A binder for this site on a bacterial HAD family hydrolase faced a mixed chemical problem: the target's helices and loops placed greasy side chains among acidic and basic ones. Covering the nonpolar surface meant also accommodating charges that are costly to strip of water. All structures and changes in binding described here were computed, and none was checked by experiment.

The target sequence: MIKVITFDLDDTLWDIGPVITKANRLMLVWMQQHAPKFSETYDHQGIDALRDEIWQQQPQLKHDLSQIRIALIQLGLERCGYPFAASLAQAAFEVYFSARNDVLLFDGAQQQLQALGKHYTVGALTNGNADLQRVGLDHLFDFYFSSAQVGVSKPDPKFFDAALQHTGLPPQAFIHIGDHPQHDIAGAQAAGMHTIWMNPNNAVWPAGQTTPSQEIQNLHQLSDAVAKIHGH

The starting minibinder, of 81 residues: MARYRLRFLGKDYDLDSDELAAFFIGILSFFPFLGPISDFDVEELIERYAGRGFRVEDYEEDEELFERFFGDDFELELIEE

Here is the predicted structure of the unmutated complex.
Amino acid sequence: MIKVITFDLDDTLWDIGPVITKANRLMLVWMQQHAPKFSETYDHQGIDALRDEIWQQQPQLKHDLSQIRIALIQLGLERCGYPFAASLAQAAFEVYFSARNDVLLFDGAQQQLQALGKHYTVGALTNGNADLQRVGLDHLFDFYFSSAQVGVSKPDPKFFDAALQHTGLPPQAFIHIGDHPQHDIAGAQAAGMHTIWMNPNNAVWPAGQTTPSQEIQNLHQLSDAVAKIHGH
Amino acid sequence: MARYRLRFLGKDYDLDSDELAAFFIGILSFFPFLGPISDFDVEELIERYAGRGFRVEDYEEDEELFERFFGDDFELELIEE
């Protein structure tokens, strides 16, 4: 019955908070050095205004974290009078993107992905922009869909439809594993999939929401949680 | 443990060192590009990141970044050693 296991990436396979904090810091320091007028011109209200302007002109970018960042920086650089703003924005983005993909996997992540891949099709379903090649996990996934590729984000059921259409399998053949109660668990359940909630910090499940099929606190519990869903 | 008065986006918080470190981690995980900063729930970010061993001293450069980007919408004061 179960044939496909899909994974959220950030905060499911690695702790993304400190990684993105460092990546943002490195990019902002790089910008202070290479584009000081940008750093002096734009406070948080200025950044919000630039982002809102990009979203009004290109609303599809709400789902593409890489392109919205590049477009926002490029627009601000152009307004500060920098020549070659597009190239400069790309360089700033590469500082961020290199660091954002420098993750420390949760214990058991590679081992569990390898073990599950022997019996199931394994896919990645993310609202983020992690690059599985740069992370070093691309060989453990049979498919990858991001919100940028699909044009919508979790919990929109159209996002999960990308995986259904790709595999040609009914939603009941899927287990989706993620950390976010709304984006991952409610979203996948609304699509008709089974779910495993990755809850390493022992957060309380939101009142009034349909509970996940299984809950784990660490990835070493994953094979047992999958077996419980598959055997029932 | 040191205590801080944080004013952020018109709201006041009384935070210890762990909670302040969690605030910096939480905001910088999403700022500047993930959506309007006014949508952030500081208490939710603290609940997510506090108690993980992050130290406020490791984010001293982030205080300067916050002062630059938030201006009067970010104020921080050590109120108790």

Each mutant was compared with the parent sequence, meaning the best design up to that point. Changes always refer to the binder.

F54->S was predicted to impair binding severely. In a binder loop, F54 had rested against target P18, and the mutant could not be placed reliably on the target. Serine probably offered too little nonpolar surface to cover the proline ring.

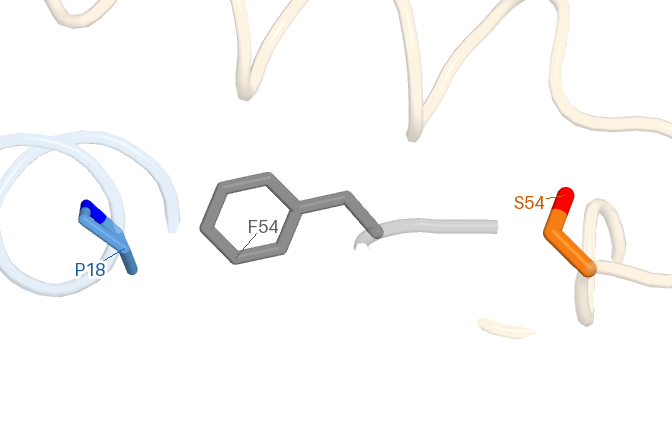
F54->S near target P18, with the variant overlaid on the parent pose and, as in all close-ups, the old side chain gray, the new one orange and target residues blue. Throughout, dashed lines are the polar contacts of just the one model drawn; the text follows the consensus of the predictions, so the two can differ.

With P32->I/P36->D, predicted affinity fell sharply, and no dependable pose emerged. The backbone of binder P32 had hydrogen-bonded to target R51, while binder P36 had lain against target W55. Replacing both prolines may have loosened their loop, though neither change was tested alone.

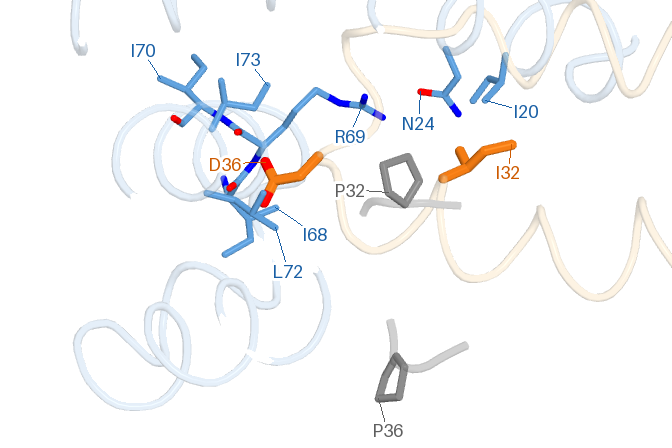
P32->I/P36->D overlaid on the parent pose, with target residues including I20, N24, R69 and L72.

L28->M/F70->N was computed to be strongly unfavorable. In the binder's first helix, L28 had touched target T21 and made a backbone hydrogen bond to N24; in its third, F70 had covered target H44. The mutant's placement was uncertain, but small, polar asparagine seemed a poor substitute for a ring against histidine.

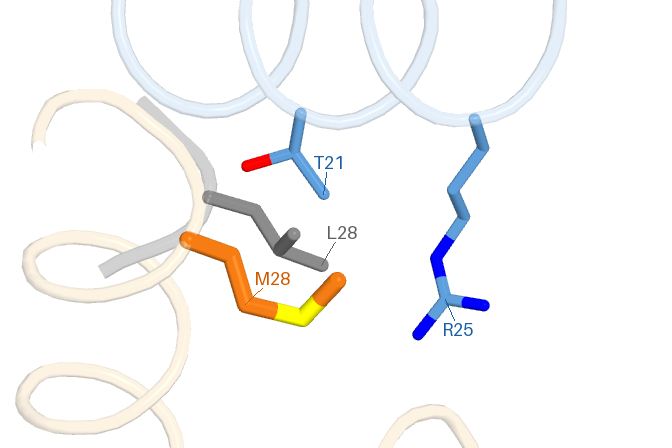
L28->M with target T21 and R25.

Predicted affinity dropped steeply for I25->R/F31->L, which also lacked a credible pose. Binder I25 had fitted against target G17 and P18, and binder F31 against target H44. Either a long, charged side chain on that close-fitting patch or the loss of an aromatic ring could have been responsible.

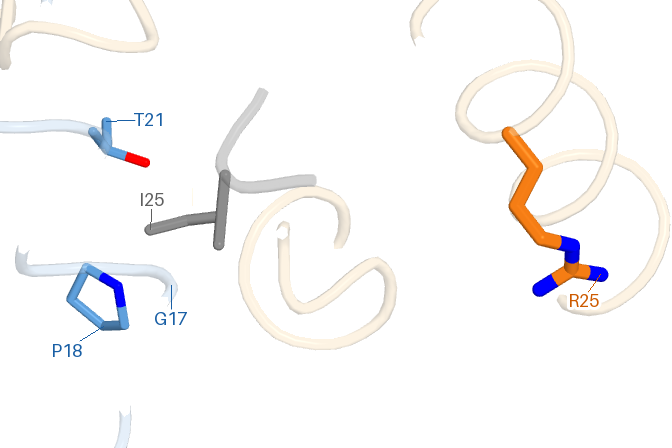
I25->R overlaid on the parent pose, with target G17, P18 and T21.

F70->V was predicted to weaken binding greatly, leaving no well-defined complex. Valine kept the position nonpolar, so greasiness alone appeared insufficient. Contact with target H44 probably required the reach or flat face of a ring.

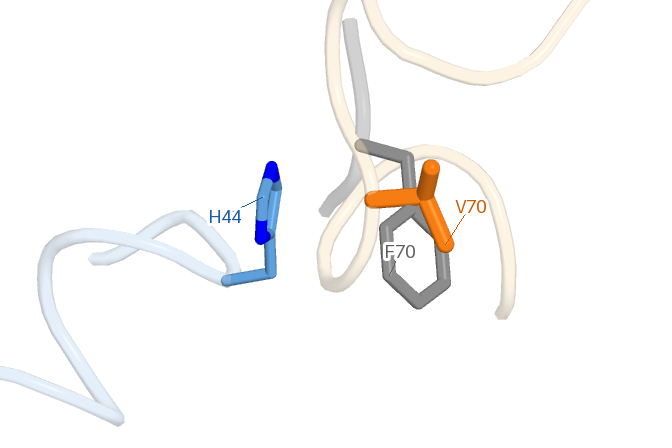
F70->V overlaid on the parent pose, beside target H44.

D73->N was computed to be highly unfavorable. Binder loop residue D73 had hydrogen-bonded to target H44, and the mutant had no reliable pose. Because asparagine is nearly the same size, the carboxylate's charge or hydrogen-bonding pattern presumably mattered in this parent sequence.

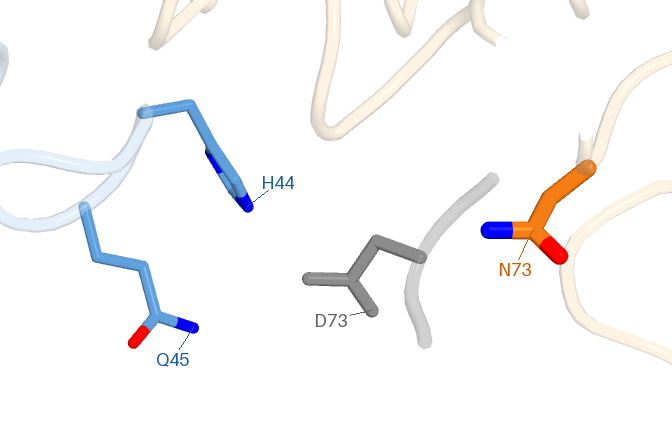
D73->N overlaid on the parent pose, near target H44 and Q45.

E47->R was predicted to improve binding, and the mutant became the parent sequence. Neither side chain at this position in the binder's second helix touched the target consistently. Elsewhere, binder S29 gained contact with target G17 and binder P36 lost target W55, but these shifts did not clearly explain the gain.

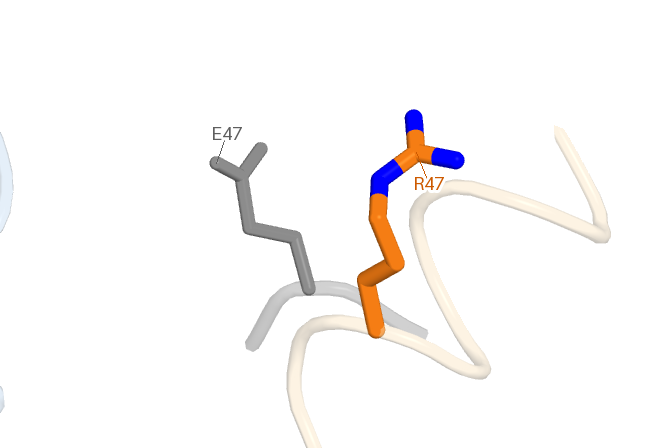
E47->R, with no target residue close enough to be drawn.

Predicted affinity rose with L28->M/D62->V, and both changes were carried forward. Binder M28 preserved the leucine's contacts and also lay against target N24. In the third helix, V62 still touched target R25 but gave up the aspartate's salt bridge, a role that binder E61 took over. Binder L65 also gained contact with target L28. Better packing with the arginine still paired may explain the result. Methionine's acceptability here also suggested that F70->N had been the problem in the earlier pair.

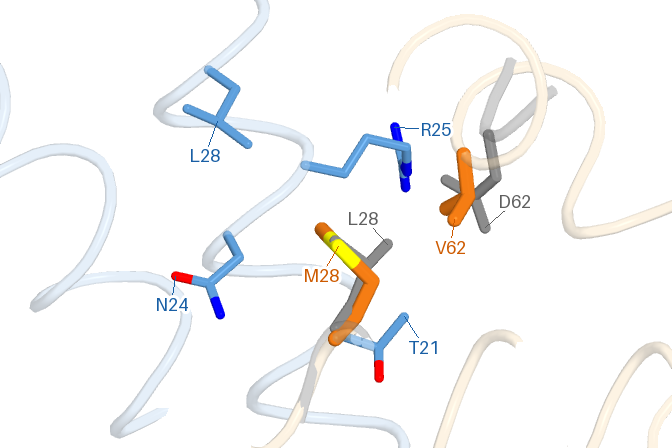
L28->M/D62->V with target T21, N24, R25 and L28.

For S29->Y/P36->K, the prediction was a large loss of affinity. Binder S29 had hydrogen-bonded to the backbone of target G17, whereas Y29 lay against target Q90 and E94, outside the original patch. Binder K36 found no stable partner, although the proline had only grazed the target. The bulky tyrosine may have forced the binder to shift.

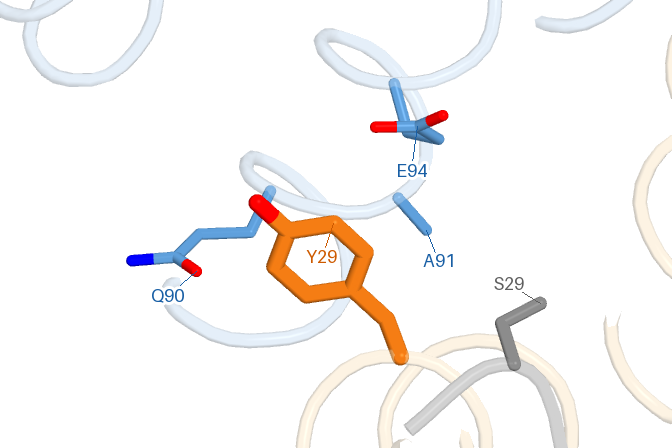
S29->Y with target Q90, A91 and E94, the parent binder overlaid on the new pose.

R52->E/L65->M was predicted to impair binding markedly. Binder loop residue R52 had formed a salt bridge with target D15, and glutamate instead put like charges together. Binder M65 retained the leucine's contacts with target R25 and L28. Repulsion was thus the likelier cause, despite a new salt bridge between binder R48 and target D11.

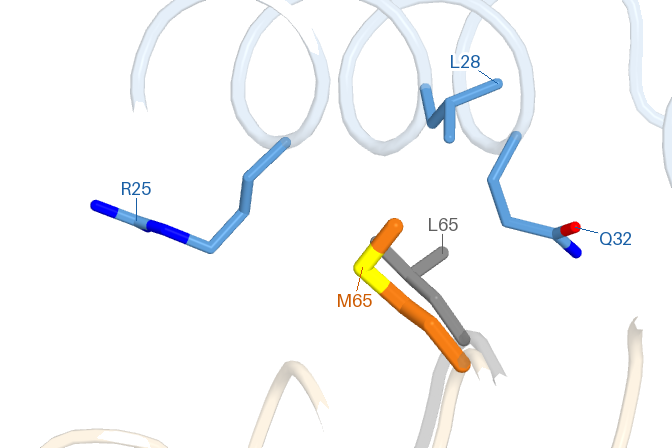
L65->M with target R25, L28 and Q32.

The computed effect of F31->H/Y49->N was strongly unfavorable. Binder H31 left target H44 to touch I20 and hydrogen-bond with R69 and Y96, while binder N49 lost the tyrosine's contact with target G17. Binder I25 also came away from target P18. The new polar contacts apparently did not repay the lost packing.

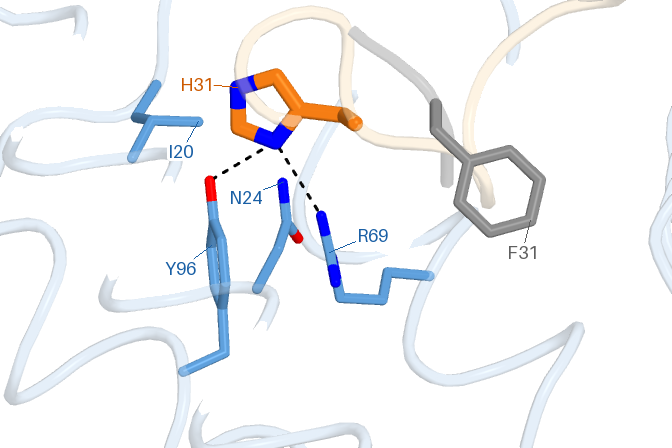
F31->H with target I20, N24, R69 and Y96, the parent binder overlaid on the new pose.

R52->M/F54->L/Y59->F/R68->Q lowered predicted affinity substantially. Binder M52 touched target N201 but could not pair with D15, and binder F59 lost the tyrosine's contact with target T21. Binder L54 still met target P18, and binder Q68 kept a hydrogen bond to target Q32 while adding one to the S39 backbone. The missing salt bridge was a plausible cause, though the changes could not be separated.

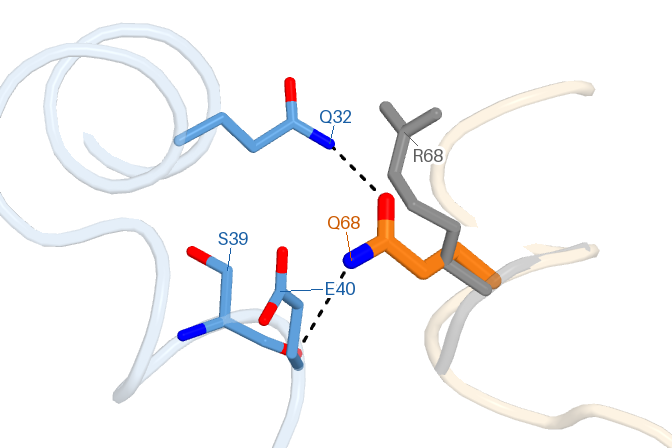
R68->Q with target Q32, S39 and E40.

L34->F/P36->K/R55->E/F70->Y was computed to be favorable, and this mutant became the parent sequence. Binder L34 had only brushed target R51 and W55, but F34 settled against target L65. Binder K36 lay along target D48 and formed a salt bridge with D52, suiting that acidic stretch. Binder Y70 kept a ring on target H44, and position 55 remained without a steady contact. No single change could be credited, particularly as K36 had found no partner when combined with Y29.

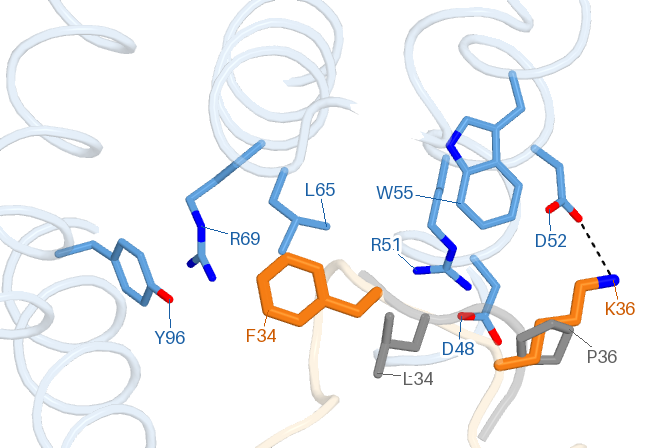
L34->F/P36->K with target residues including D48, D52, W55 and L65.

G35->R was predicted to be very damaging to binding, and no trustworthy pose was obtained. The backbone of binder G35 had hydrogen-bonded to target R51. Arginine may have crowded the loop or prevented a conformation accessible to glycine.

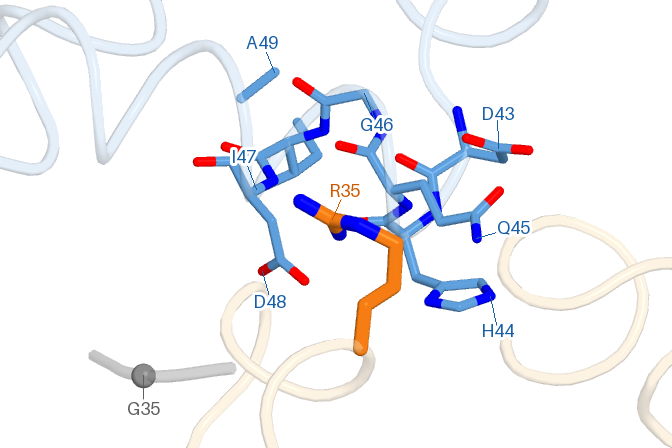
G35->R overlaid on the parent pose, with target D43 through A49.

Predicted affinity fell a long way with R52->S. Serine lost both the salt bridge to target D15 and the contact with N201, while binder I25 and F31 slipped from target T21 and H44, respectively. This isolated change supported the inference that the arginine helped anchor the wider interface.

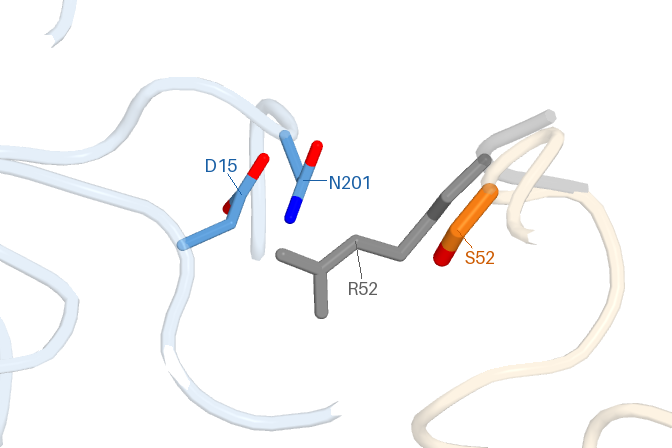
R52->S with target D15 and N201.

I25->V/M28->F/F34->G/R68->S was predicted to impair binding, though less drastically. Binder V25 kept target G17 but lost P18 and T21, binder G34 lost target L65, and binder S68 scarcely reached target Q32. Binder F28 traded side-chain contact with target N24 for target L28. The shortened side chains probably gave up more packing than was gained elsewhere.

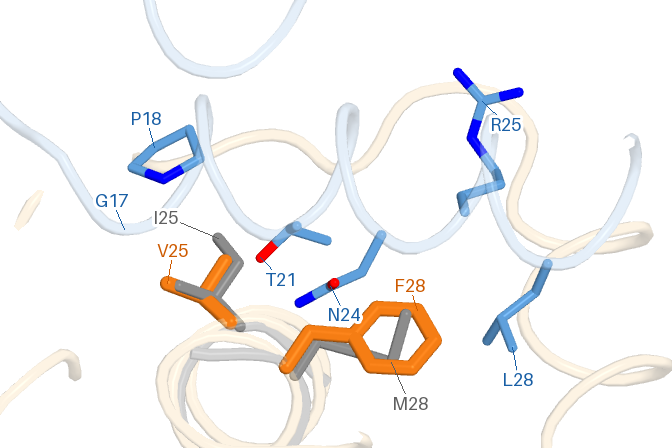
I25->V/M28->F with target G17, P18, T21, N24, R25 and L28.

F24->I/F34->Y/R52->L/F69->V was computed to be deeply unfavorable, with no convincing pose. Binder F24 had hardly met the target, but F34 had contacted target L65, and F69 had covered target D43, H44 and I47. Losing that ring or the salt bridge from binder R52 could each account for the result, so the tyrosine's effect remained unknown.

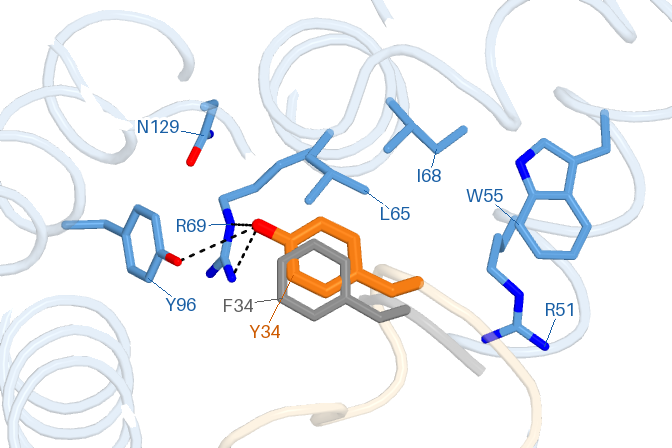
F34->Y with target residues including R51, W55, L65 and R69.

The best design combined L28->M/L34->F/P36->K/E47->R/R55->E/D62->V/F70->Y. It had a confidently modelled interface and was predicted to bind far better than the starting design.

Its sequence: MARYRLRFLGKDYDLDSDELAAFFIGIMSFFPFFGKISDFDVEELIRRYAGRGFEVEDYEEVEELFERFYGDDFELELIEE

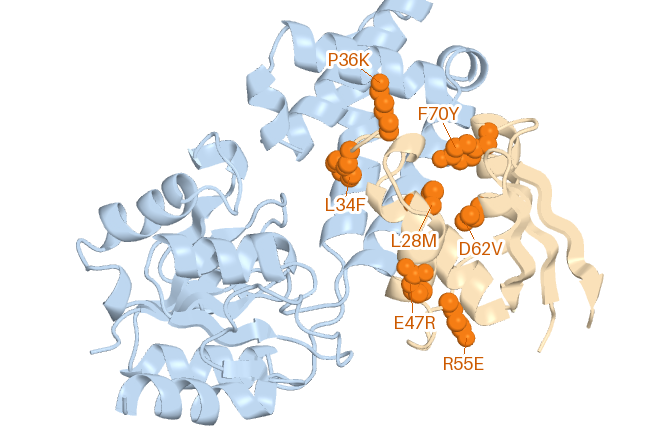
The final complex, with the target pale blue, the binder pale orange and side chains that differ from the start as orange spheres.

Overall, the predictions favored substantial nonpolar side chains bordered by matched charges. Binder I25 and F54 covered the target's P18 region, and M28 fitted along target T21 to R25. Aromatic rings at binder positions 31, 69 and 70 surrounded target H44, with phenylalanine or tyrosine serving at 70. Binder F34 met target L65, and F33, which was never varied, lay against target M27, R69, L72 and I73. Binder P32 and G35 presented their backbone to target R51.

Among charges, the clearest predicted preference was for arginine at binder position 52, opposite target D15. Lysine at 36 complemented target D52, and glutamates at 57 and 61 paired with the target's basic K22 and R25 patch, although none of these was tested alone. The predictions argued against shrinking the rings at binder positions 54 and 70, placing arginine at 35, or removing the positive charge at 52. With less certainty, they also disfavored bulk at 29 and neutralizing D73, whose hydrogen bond did not persist in the final model.